Student: The target is the chemotaxis protein CheW from Desulfatirhabdium butyrativorans: MDVLTFQVGGEWYGLDAGIVHRVVEEYAVYPVPMMPMFYKGLLFYRGDLYDVIDLGVLLGSKPATGSRLMLFRWRHHAMAFLADVIGSIRLLEDRSKDRIVLETGEIVRILPMERWIERILNNGHGSGEIQADLPAGIG

The starting antibody Fv, numbered sequentially along each chain, is: VH: QVQLVQSGGGLVKPGGSLRLSCAASGFTFSSDTMSWIRQAPGKGLEWVSDIGTDSDETEYADFVKGRLTISRDNVKNSMYLHMNSLRVEDTAVYYCARWHFSRLVWGQGTLVTVSA VL: EIVMTQSPGTLSLSPGETATLSCRASQMIRLRKLAWYQQRRGQAPRLLIYGAFIRATDTPDRFRGSGSGTDFILTISRLEPEDFAVYYCQYDGPYTLTFGQGTKLEIK

Structure prediction before any mutation:
Amino acid sequence: MDVLTFQVGGEWYGLDAGIVHRVVEEYAVYPVPMMPMFYKGLLFYRGDLYDVIDLGVLLGSKPATGSRLMLFRWRHHAMAFLADVIGSIRLLEDRSKDRIVLETGEIVRILPMERWIERILNNGHGSGEIQADLPAGIG
Amino acid sequence: QVQLVQSGGGLVKPGGSLRLSCAASGFTFSSDTMSWIRQAPGKGLEWVSDIGTDSDETEYADFVKGRLTISRDNVKNSMYLHMNSLRVEDTAVYYCARWHFSRLVWGQGTLVTVSA
Amino acid sequence: EIVMTQSPGTLSLSPGETATLSCRASQMIRLRKLAWYQQRRGQAPRLLIYGAFIRATDTPDRFRGSGSGTDFILTISRLEPEDFAVYYCQYDGPYTLTFGQGTKLEIK
């Protein structure tokens, strides 16, 4: 699996590079009221509507301070993850592993995308539900 | 010009089998999630199944119970619904549908009638 | 699993009037993952509104979507003869799609 590495809230994460179809740095986000704190708004990009998510907030870390968006589609759902730094693509040979160690010694935590996408799409009110479902050691 | 052309419907007895086909053109078929949705006569719309860009990425409604199987052939730009152990309550118009990003685009529908 | 309940089941109105169709979700829909479809007699469904309020390309501006959370509304102003059809709301879940049972808009 090719893993796209990125940093948000001072922590390194990775996701399947195969689902990311674009990274954009210049865009306009349409704010939507009464949404969870991790939700930044809507992006119209090339004929579709993307939900813009601050992964720092979603993962219980620091809010994103950068302006880079990783645009992806999971099934038919279009989303964009806001990140501070976009890293390199890394090969993960053992798909059972949940992390990669960088040359700097820093740890990249591989996001379990199905679990996080379900939280994003289904979590209506529960900031506590997000906390209850966070894996130990992501902090 | 996006087209979804459906075929393979008809009359079948309970316990029988059918294969519905959906031939796609005018878009990059291999890049889109596809759905089957059905509508019994005089009734509402009911989701049946989805298939992702990877043929192993499938979801089914609970009522399917392994009797209906979705598949796709990205070389032939076609999606299929393999129907087995058919029951009278499976009588419906079956729609194939394409996800154009977050928007469903529907085929014309194919009637399946299951009666003794 | 989210259940989508539409009301009324049937709405009888005359051309020129305004129709208000309701769709209620059994659980909160936080990201506005809701769509509205029109189905005329003998035709496949047609997308009208997605993202709860965004009109599809060919949807006339007399169709307006609104609502959030559990309560969503489709408003059709200045009803035209072709608007007398069945309308479905649809929740777009992570793994499943859920349709409401439909509202039939019929000519009085």
């Amino acid at each position: 699996m090719d893993v796209l590495t990125f940093q948000v809230g001072g922590e390194w994460y990775g996701l399947d590079a195969g689902i990311v179809h674009r990274v954009v740095e210049e865009y306009a986000v349409y704010p939507v009221p009464m949404m969870p704190m991790f939700y930044k708004g809507l992006l119209f990009y090339r004929g579709d509507l993307y939900d813009v998510i601050d992964l720092g907030v979603l993962l219980g870390s620091k809010p994103a301070t950068g302006s880079r968006l990783m645009l992806f589609r999971w099934r038919h759902h279009a989303m964009a993850f806001l990140a501070d730094v976009i890293g390199s693509i890394r090969l993960l040979e053992d798909r059972s592993k949940d992390r990669i160690v960088l040359e700097t010694g820093e740890i990249v935590r591989i996001l379990p995308m199905e679990r996080w996408i379900e939280r994003i799409l289904n979590n209506g009110h529960g900031s506590g539900e997000i906390q209850a479902d966070l894996p130990a050691g992501i902090g | 010009q996006v087209q979804l052309v459906q075929s393979g419907g008809g009359l079948v007895k309970p316990g029988g089998s059918l294969r519905l086909s959906c031939a796609a053109s005018g878009f990059t078929f291999s890049s889109d999630t596809m759905s089957w949705i059905r509508q019994a006569p005089g009734k509402g719309l009911e989701w049946v199944s989805d298939i992702g860009t990877d043929s192993d990425e499938t979801e089914y409604a609970d009522f399917v119970k392994g009797r209906l199987t979705i598949s796709r052939d990205n070389v032939k730009n076609s999606m299929y619904l393999h129907m087995n152990s058919l029951r009278v309550e499976d009588t419906a118009v079956y729609y194939c549908a394409r996800w154009h990003f977050s928007r469903l685009v529907w085929g014309q529908g194919t009637l399946v009638t299951v009666s003794a | 699993e989210i259940v989508m309940t539409q009301s009324p089941g049937t709405l009888s109105l005359s051309p020129g009037e305004t129709a208000t169709l309701s769709c209620r979700a059994s659980q909160m829909i936080r990201l506005r993952k809701l769509a509205w479809y029109q189905q005329r007699r003998g035709q496949a469904p047609r997308l009208l509104i997605y993202g709860a309020f965004i009109r599809a390309t060919d949807t006339p501006d007399r169709f307006r979507g609104s609502g959030s959370g559990t309560d969503f509304i489709l408003t059709i102003s200045r009803l035209e003869p072709e608007d007398f059809a069945v309308y479905y709301c649809q929740y777009d879940g992570p793994y499943t799609l859920t349709f409401g049972q439909g509202t039939k808009l019929e000519i009085k």

Tutor: All structures and binding outcomes here are computed predictions, and none is measured in an assay.

Student: Is it true, as my colleague thinks, that VH p.Glu57Met with VL p.Tyr91Phe is predicted to bind more poorly than the starting template?

Tutor: Yes, it is predicted to. In CDR-H2, Glu57 only grazes target Arg75, while methionine packs against Trp74 and Arg75 and adds a backbone hydrogen bond. However, VL residue 91 gives up its faint contact with target Leu121, and VL Tyr95 leaves Arg75. Removing an acid near that arginine may hurt, but neither swap is isolated.

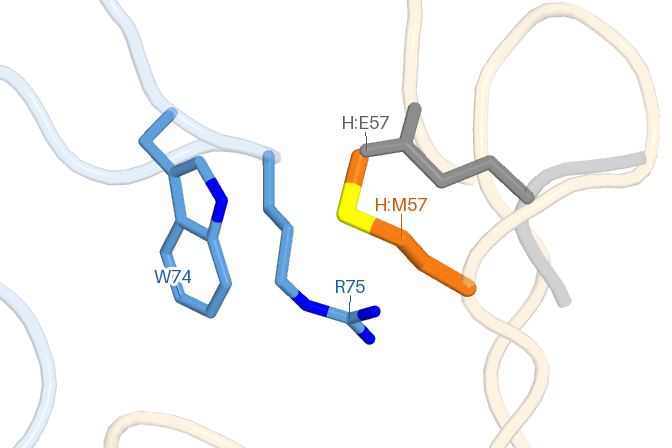
VH p.Glu57Met near target Trp74 and Arg75, with the old side chain gray, the new one orange and target residues blue. Here and below, any dashes link polar atoms that lie close in one sampled model; the discussion ignores those that don't recur across predictions.

Student: If the binder carried VL p.Leu31Ala and p.Asp92Tyr, would predicted binding get stronger?

Tutor: No, it is predicted to weaken greatly, with no reliable pose. In the template, Leu31 of CDR-L1 rests against target Met35, Tyr39, Ile120 and Leu121, and Asp92 of CDR-L3 hydrogen-bonds to target His76. Alanine probably underfills that hydrophobic patch, and tyrosine may disrupt the bond.

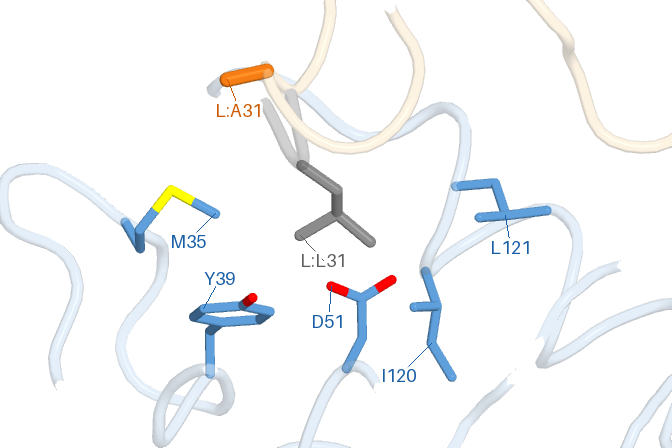
VL p.Leu31Ala overlaid on the earlier pose, with target Met35, Tyr39, Ile120 and Leu121.

Student: Does VH p.Asp50Trp with VL p.Leu31Glu undermine what the template does well?

Tutor: Yes, severely, according to the prediction, and the placement becomes uncertain. Glutamate would bring charge into Leu31's greasy surroundings. In CDR-H2, tryptophan adds bulk where Asp50 just brushes target His76. Either could be responsible.

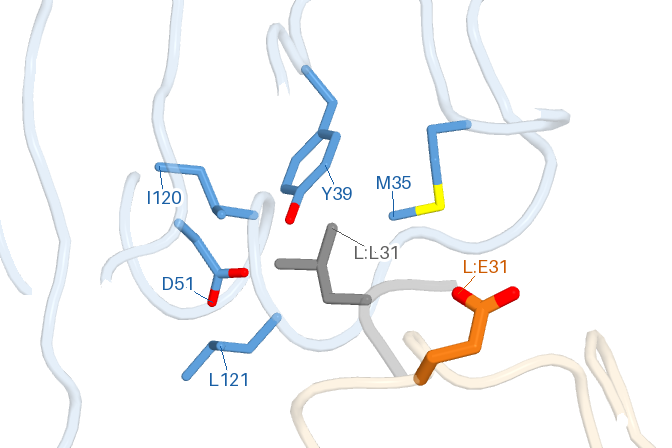
VL p.Leu31Glu overlaid on the earlier pose, with target Met35, Tyr39, Asp51, Ile120 and Leu121.

Student: Is VH p.Thr33His with VL p.Tyr95Glu expected to bind less well?

Tutor: Yes, much weaker binding is predicted, without a dependable pose. Thr33 of CDR-H1 hardly reaches target Arg75 and His76, whereas Tyr95 of CDR-L3 lies against target Trp74, Arg75 and Glu118. Trading that ring for an acid plausibly costs packing and repels Glu118, though the histidine may contribute.

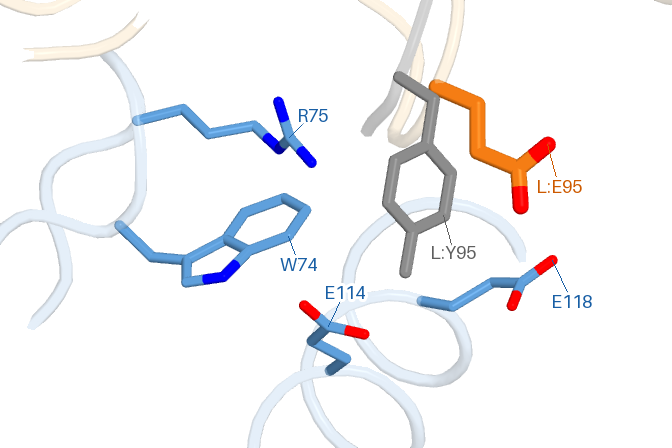
VL p.Tyr95Glu overlaid on the earlier pose, with target Trp74, Arg75, Glu114 and Glu118.

Student: Is the VL p.Ile54Ala mutant predicted to be the better binder?

Tutor: Yes, predicted far better, and it becomes the template. In CDR-L2, isoleucine touches target Leu49, while alanine meets Phe44 in a shifted pose. VH Glu57 gains a salt bridge to target Arg75, and VL Met28 and Arg30 reach target Pro36 and Ile120, respectively. VH Asp32 loses its bridge to target Arg73, and VL Leu31 leaves target Met35 and Leu121. The smaller side chain may let the antibody settle more favorably.

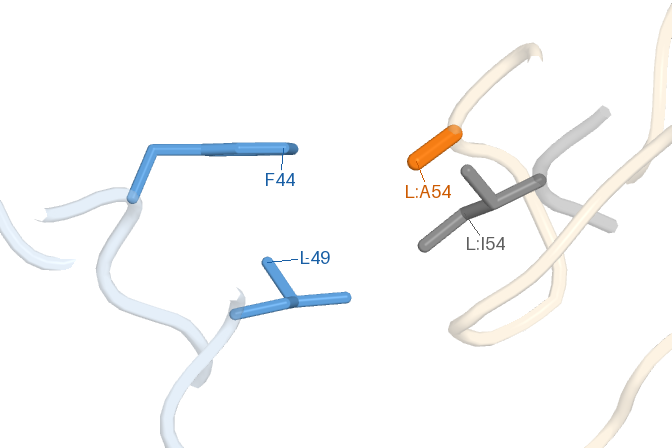
VL p.Ile54Ala with target Phe44 and Leu49.

Student: My colleague suspects that VH p.Glu59Tyr with VL p.Lys33Asn is predicted to bind more poorly than this template. Is that so?

Tutor: Yes, predicted binding is far poorer. Glu59 of CDR-H2 forms a salt bridge with target Arg75, which tyrosine merely leans on. Lys33 of CDR-L1 pairs with target Asp51 and hydrogen-bonds to the Ala78 backbone, while asparagine holds no lasting contact. The pose moves and VL Arg30 takes over Asp51, apparently without making up for the lost charge pairs.

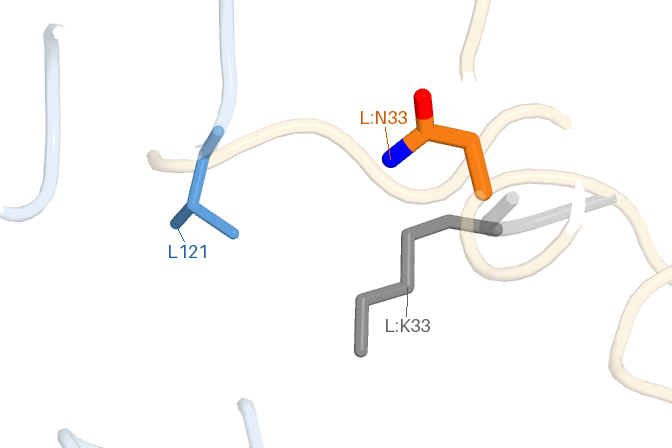
VL p.Lys33Asn near target Leu121, with the old binder overlaid on the new pose.

Student: Would VH p.Thr33Trp with VL p.Gly93Ser strengthen predicted binding?

Tutor: Yes, it is predicted to get stronger, and both swaps enter the template. Tryptophan packs against target Arg75 and His76, which threonine only skims. In CDR-L3, serine keeps glycine's backbone hydrogen bond to target His77. VL Met28 and Ile29 also gain target Met35, although VL Arg30 leaves target Ile120. The broad ring is the likelier contributor, but the swaps come together.

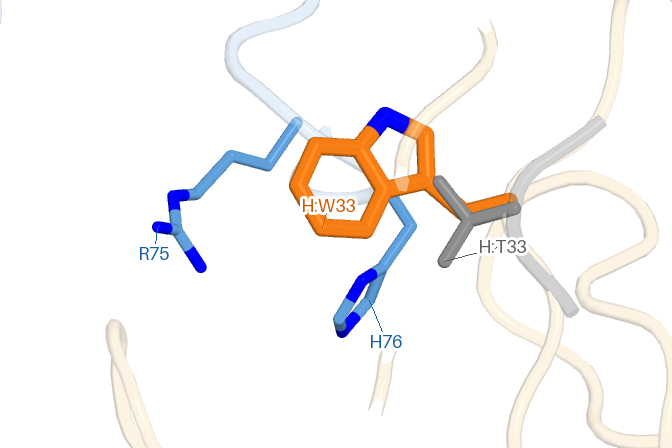
VH p.Thr33Trp with target Arg75 and His76.

Student: Does VH p.Arg103Tyr with VL p.Pro94Ala undermine the template's modelled binding?

Tutor: Yes, the predicted loss is large. Arg103 of CDR-H3 hydrogen-bonds to the target's Gly47 backbone, whereas tyrosine finds no steady partner. In CDR-L3, alanine retains proline's contacts with target Trp74, His77 and Leu121 and adds a backbone bond to Arg75, but loses Ile117. Losing proline's rigidity may matter too.

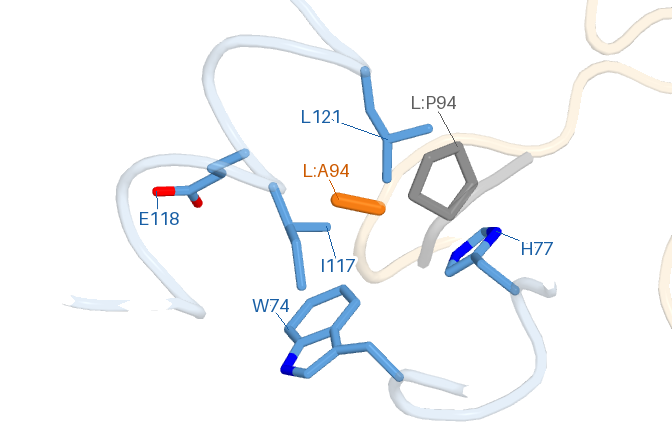
VL p.Pro94Ala with target Trp74, His77, Ile117, Glu118 and Leu121.

Student: Should one expect VL p.Leu31Phe with p.Asp92Glu to bind less well?

Tutor: Yes, far weaker binding is predicted. Leu31 now sits against target Asp51 and Ile120, but phenylalanine lands by Val32, Gly126 and Ser127 as the pose shifts. Glu92 bonds to target His77 as well as His76, yet VH Glu59 stops packing on target Arg75, and VL Met28 leaves target Met35 and Pro36.

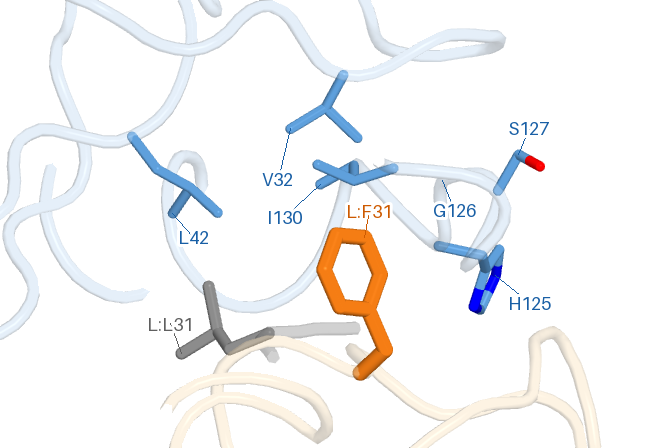
VL p.Leu31Phe near target Val32, Gly126 and Ser127, with the old binder overlaid on the new pose.

Student: Is VH p.Trp99Ser with VL p.Tyr95Arg predicted to bind better?

Tutor: No, predicted far worse, with no trustworthy pose. Trp99 of CDR-H3 covers target His76, and Tyr95 contacts target Trp74, Arg75, Ile117 and Leu121. Serine is probably too small to replace its ring, while arginine would put positive charge beside Arg75. Their effects cannot be separated.

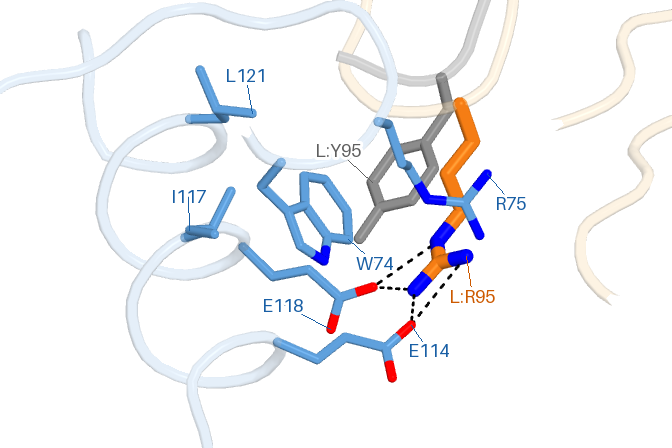
VL p.Tyr95Arg with target Trp74, Arg75, Ile117 and Leu121.

Student: Is my colleague right that VH p.Trp33Thr with VL p.Leu31Phe is predicted to bind more poorly?

Tutor: Yes, much more poorly in the prediction. Threonine gives back tryptophan's packing on target Arg75 and His76. Phenylalanine again leaves target Asp51 and Ile120 for Val32, and the pose shifts. VH Asp32 regains its salt bridge to target Arg73, which seems insufficient compensation.

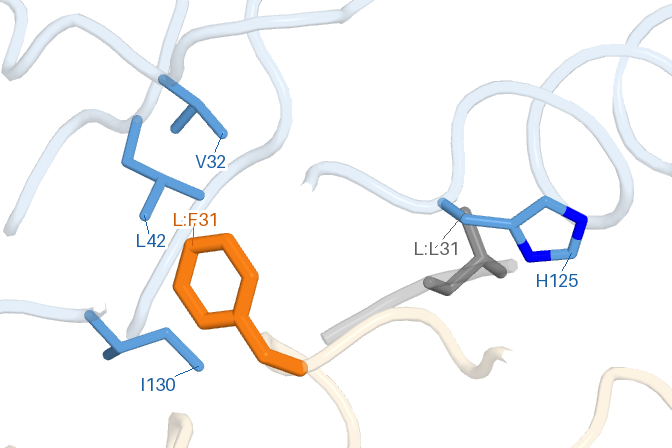
VL p.Leu31Phe near target Val32 and Leu42, with the old binder overlaid on the new pose.

Student: With VL p.Leu31Arg and p.Asp92Glu, would computed binding get stronger?

Tutor: No, it is predicted to weaken sharply, and no convincing pose emerges. Arginine might seem a partner for target Asp51, but its long, charged chain may fit poorly beside Ile120. Glutamate also lengthens the acid that bonds to target His76, so the cause stays uncertain.

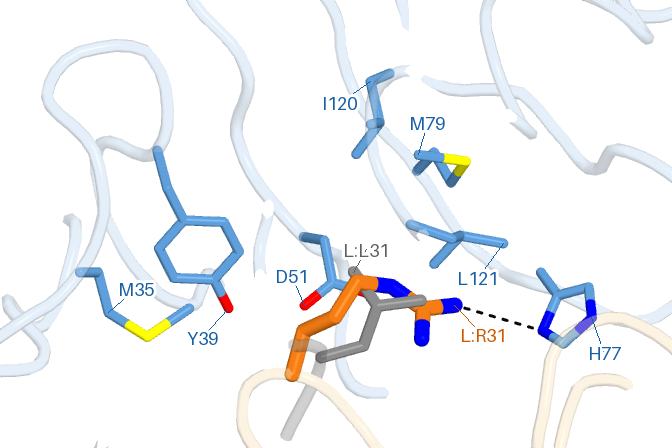
VL p.Leu31Arg with target Met35, Tyr39, Asp51 and Ile120.

Student: Does VL p.Leu31Phe alone undermine the template?

Tutor: Yes, predicted binding falls steeply, so this swap suffices by itself. The ring abandons leucine's partners, target Asp51 and Ile120, for Val32, Leu42 and Gly126. The pose shifts, again costing VH Glu59 and VL Met28 their packing. Since smaller, charged and aromatic replacements all appear in poorer mutants, the site probably needs leucine's shape as well as its hydrophobicity.

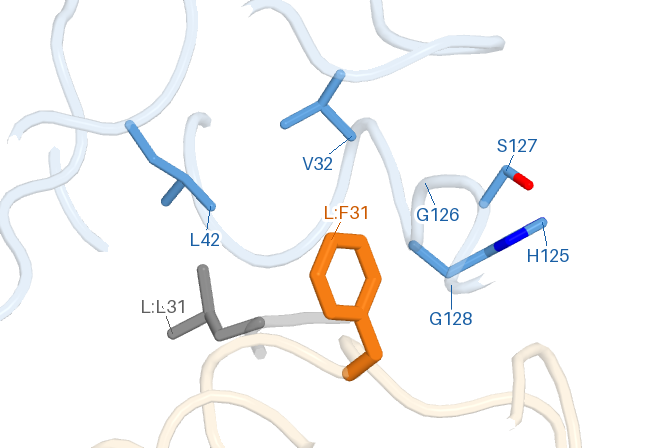
VL p.Leu31Phe near target Val32, Leu42 and Gly126, with the old binder overlaid on the new pose.

Student: Is VL p.Arg32Tyr with p.Tyr50Glu expected to bind less well?

Tutor: No, better binding is predicted, and both swaps are kept. In CDR-L1, tyrosine preserves arginine's contacts with target Val32 and Leu42 and its backbone bond to Asp51, while adding Met35 and Tyr39. Framework Glu50 still touches target Leu49, but brings like charge near Asp48. VL Phe53 and Ser68 gain target Tyr30 and Pro33, respectively, while VL Ser93 loses its bond to target His77. The extra hydrophobic packing may outweigh the repulsion, though neither swap is tested alone.

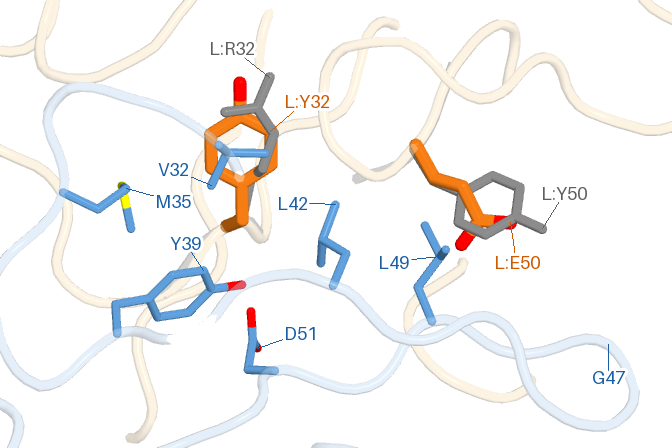
VL p.Arg32Tyr and p.Tyr50Glu with target Val32, Met35, Tyr39, Leu42, Leu49 and Asp51.

Student: Which design is best overall?

Tutor: This last mutant, which has a confidently modelled interface and is predicted to bind far better than the start. It carries VH p.Thr33Trp and VL p.Arg32Tyr, p.Tyr50Glu, p.Ile54Ala and p.Gly93Ser.

Its sequence is: VH: QVQLVQSGGGLVKPGGSLRLSCAASGFTFSSDWMSWIRQAPGKGLEWVSDIGTDSDETEYADFVKGRLTISRDNVKNSMYLHMNSLRVEDTAVYYCARWHFSRLVWGQGTLVTVSA VL: EIVMTQSPGTLSLSPGETATLSCRASQMIRLYKLAWYQQRRGQAPRLLIEGAFARATDTPDRFRGSGSGTDFILTISRLEPEDFAVYYCQYDSPYTLTFGQGTKLEIK

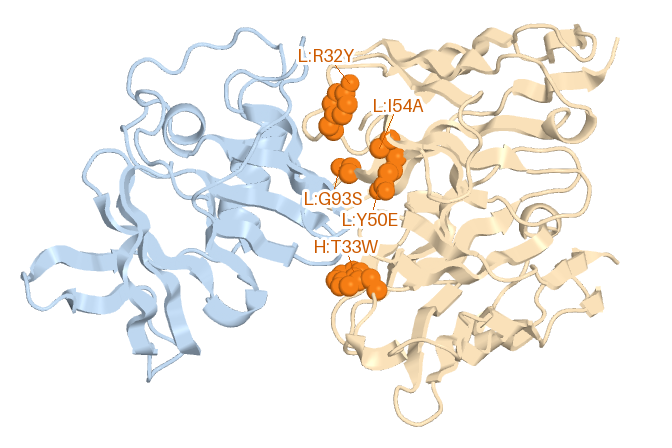
The final complex, with the target pale blue, the binder pale orange and side chains that differ from the start as orange spheres.

Student: What does this target want from a binder?

Tutor: The predictions favor aromatic rings at VH 33, VH 99 and VL 95 around the target's Trp74 to His76 stretch, with proline at VL 94 against target Ile117 and Leu121. They favor acids at VH 57 and 59 for target Arg75, lysine at VL 33 for target Asp51, and hydrogen bonds from VL Asp92 to target His76 and VH Arg103 to target Gly47. Tyrosine at VL 32 suits the hydrophobic patch around target Met35.

Most of those preferences rest on paired swaps. The clearest are for small alanine over isoleucine at VL 54 and leucine over phenylalanine at VL 31. The predictions also argue against shrinking or charging VL 31, replacing the aromatic ring at VL 95 with a charge, or giving up the salt bridges to target Arg75 and Asp51.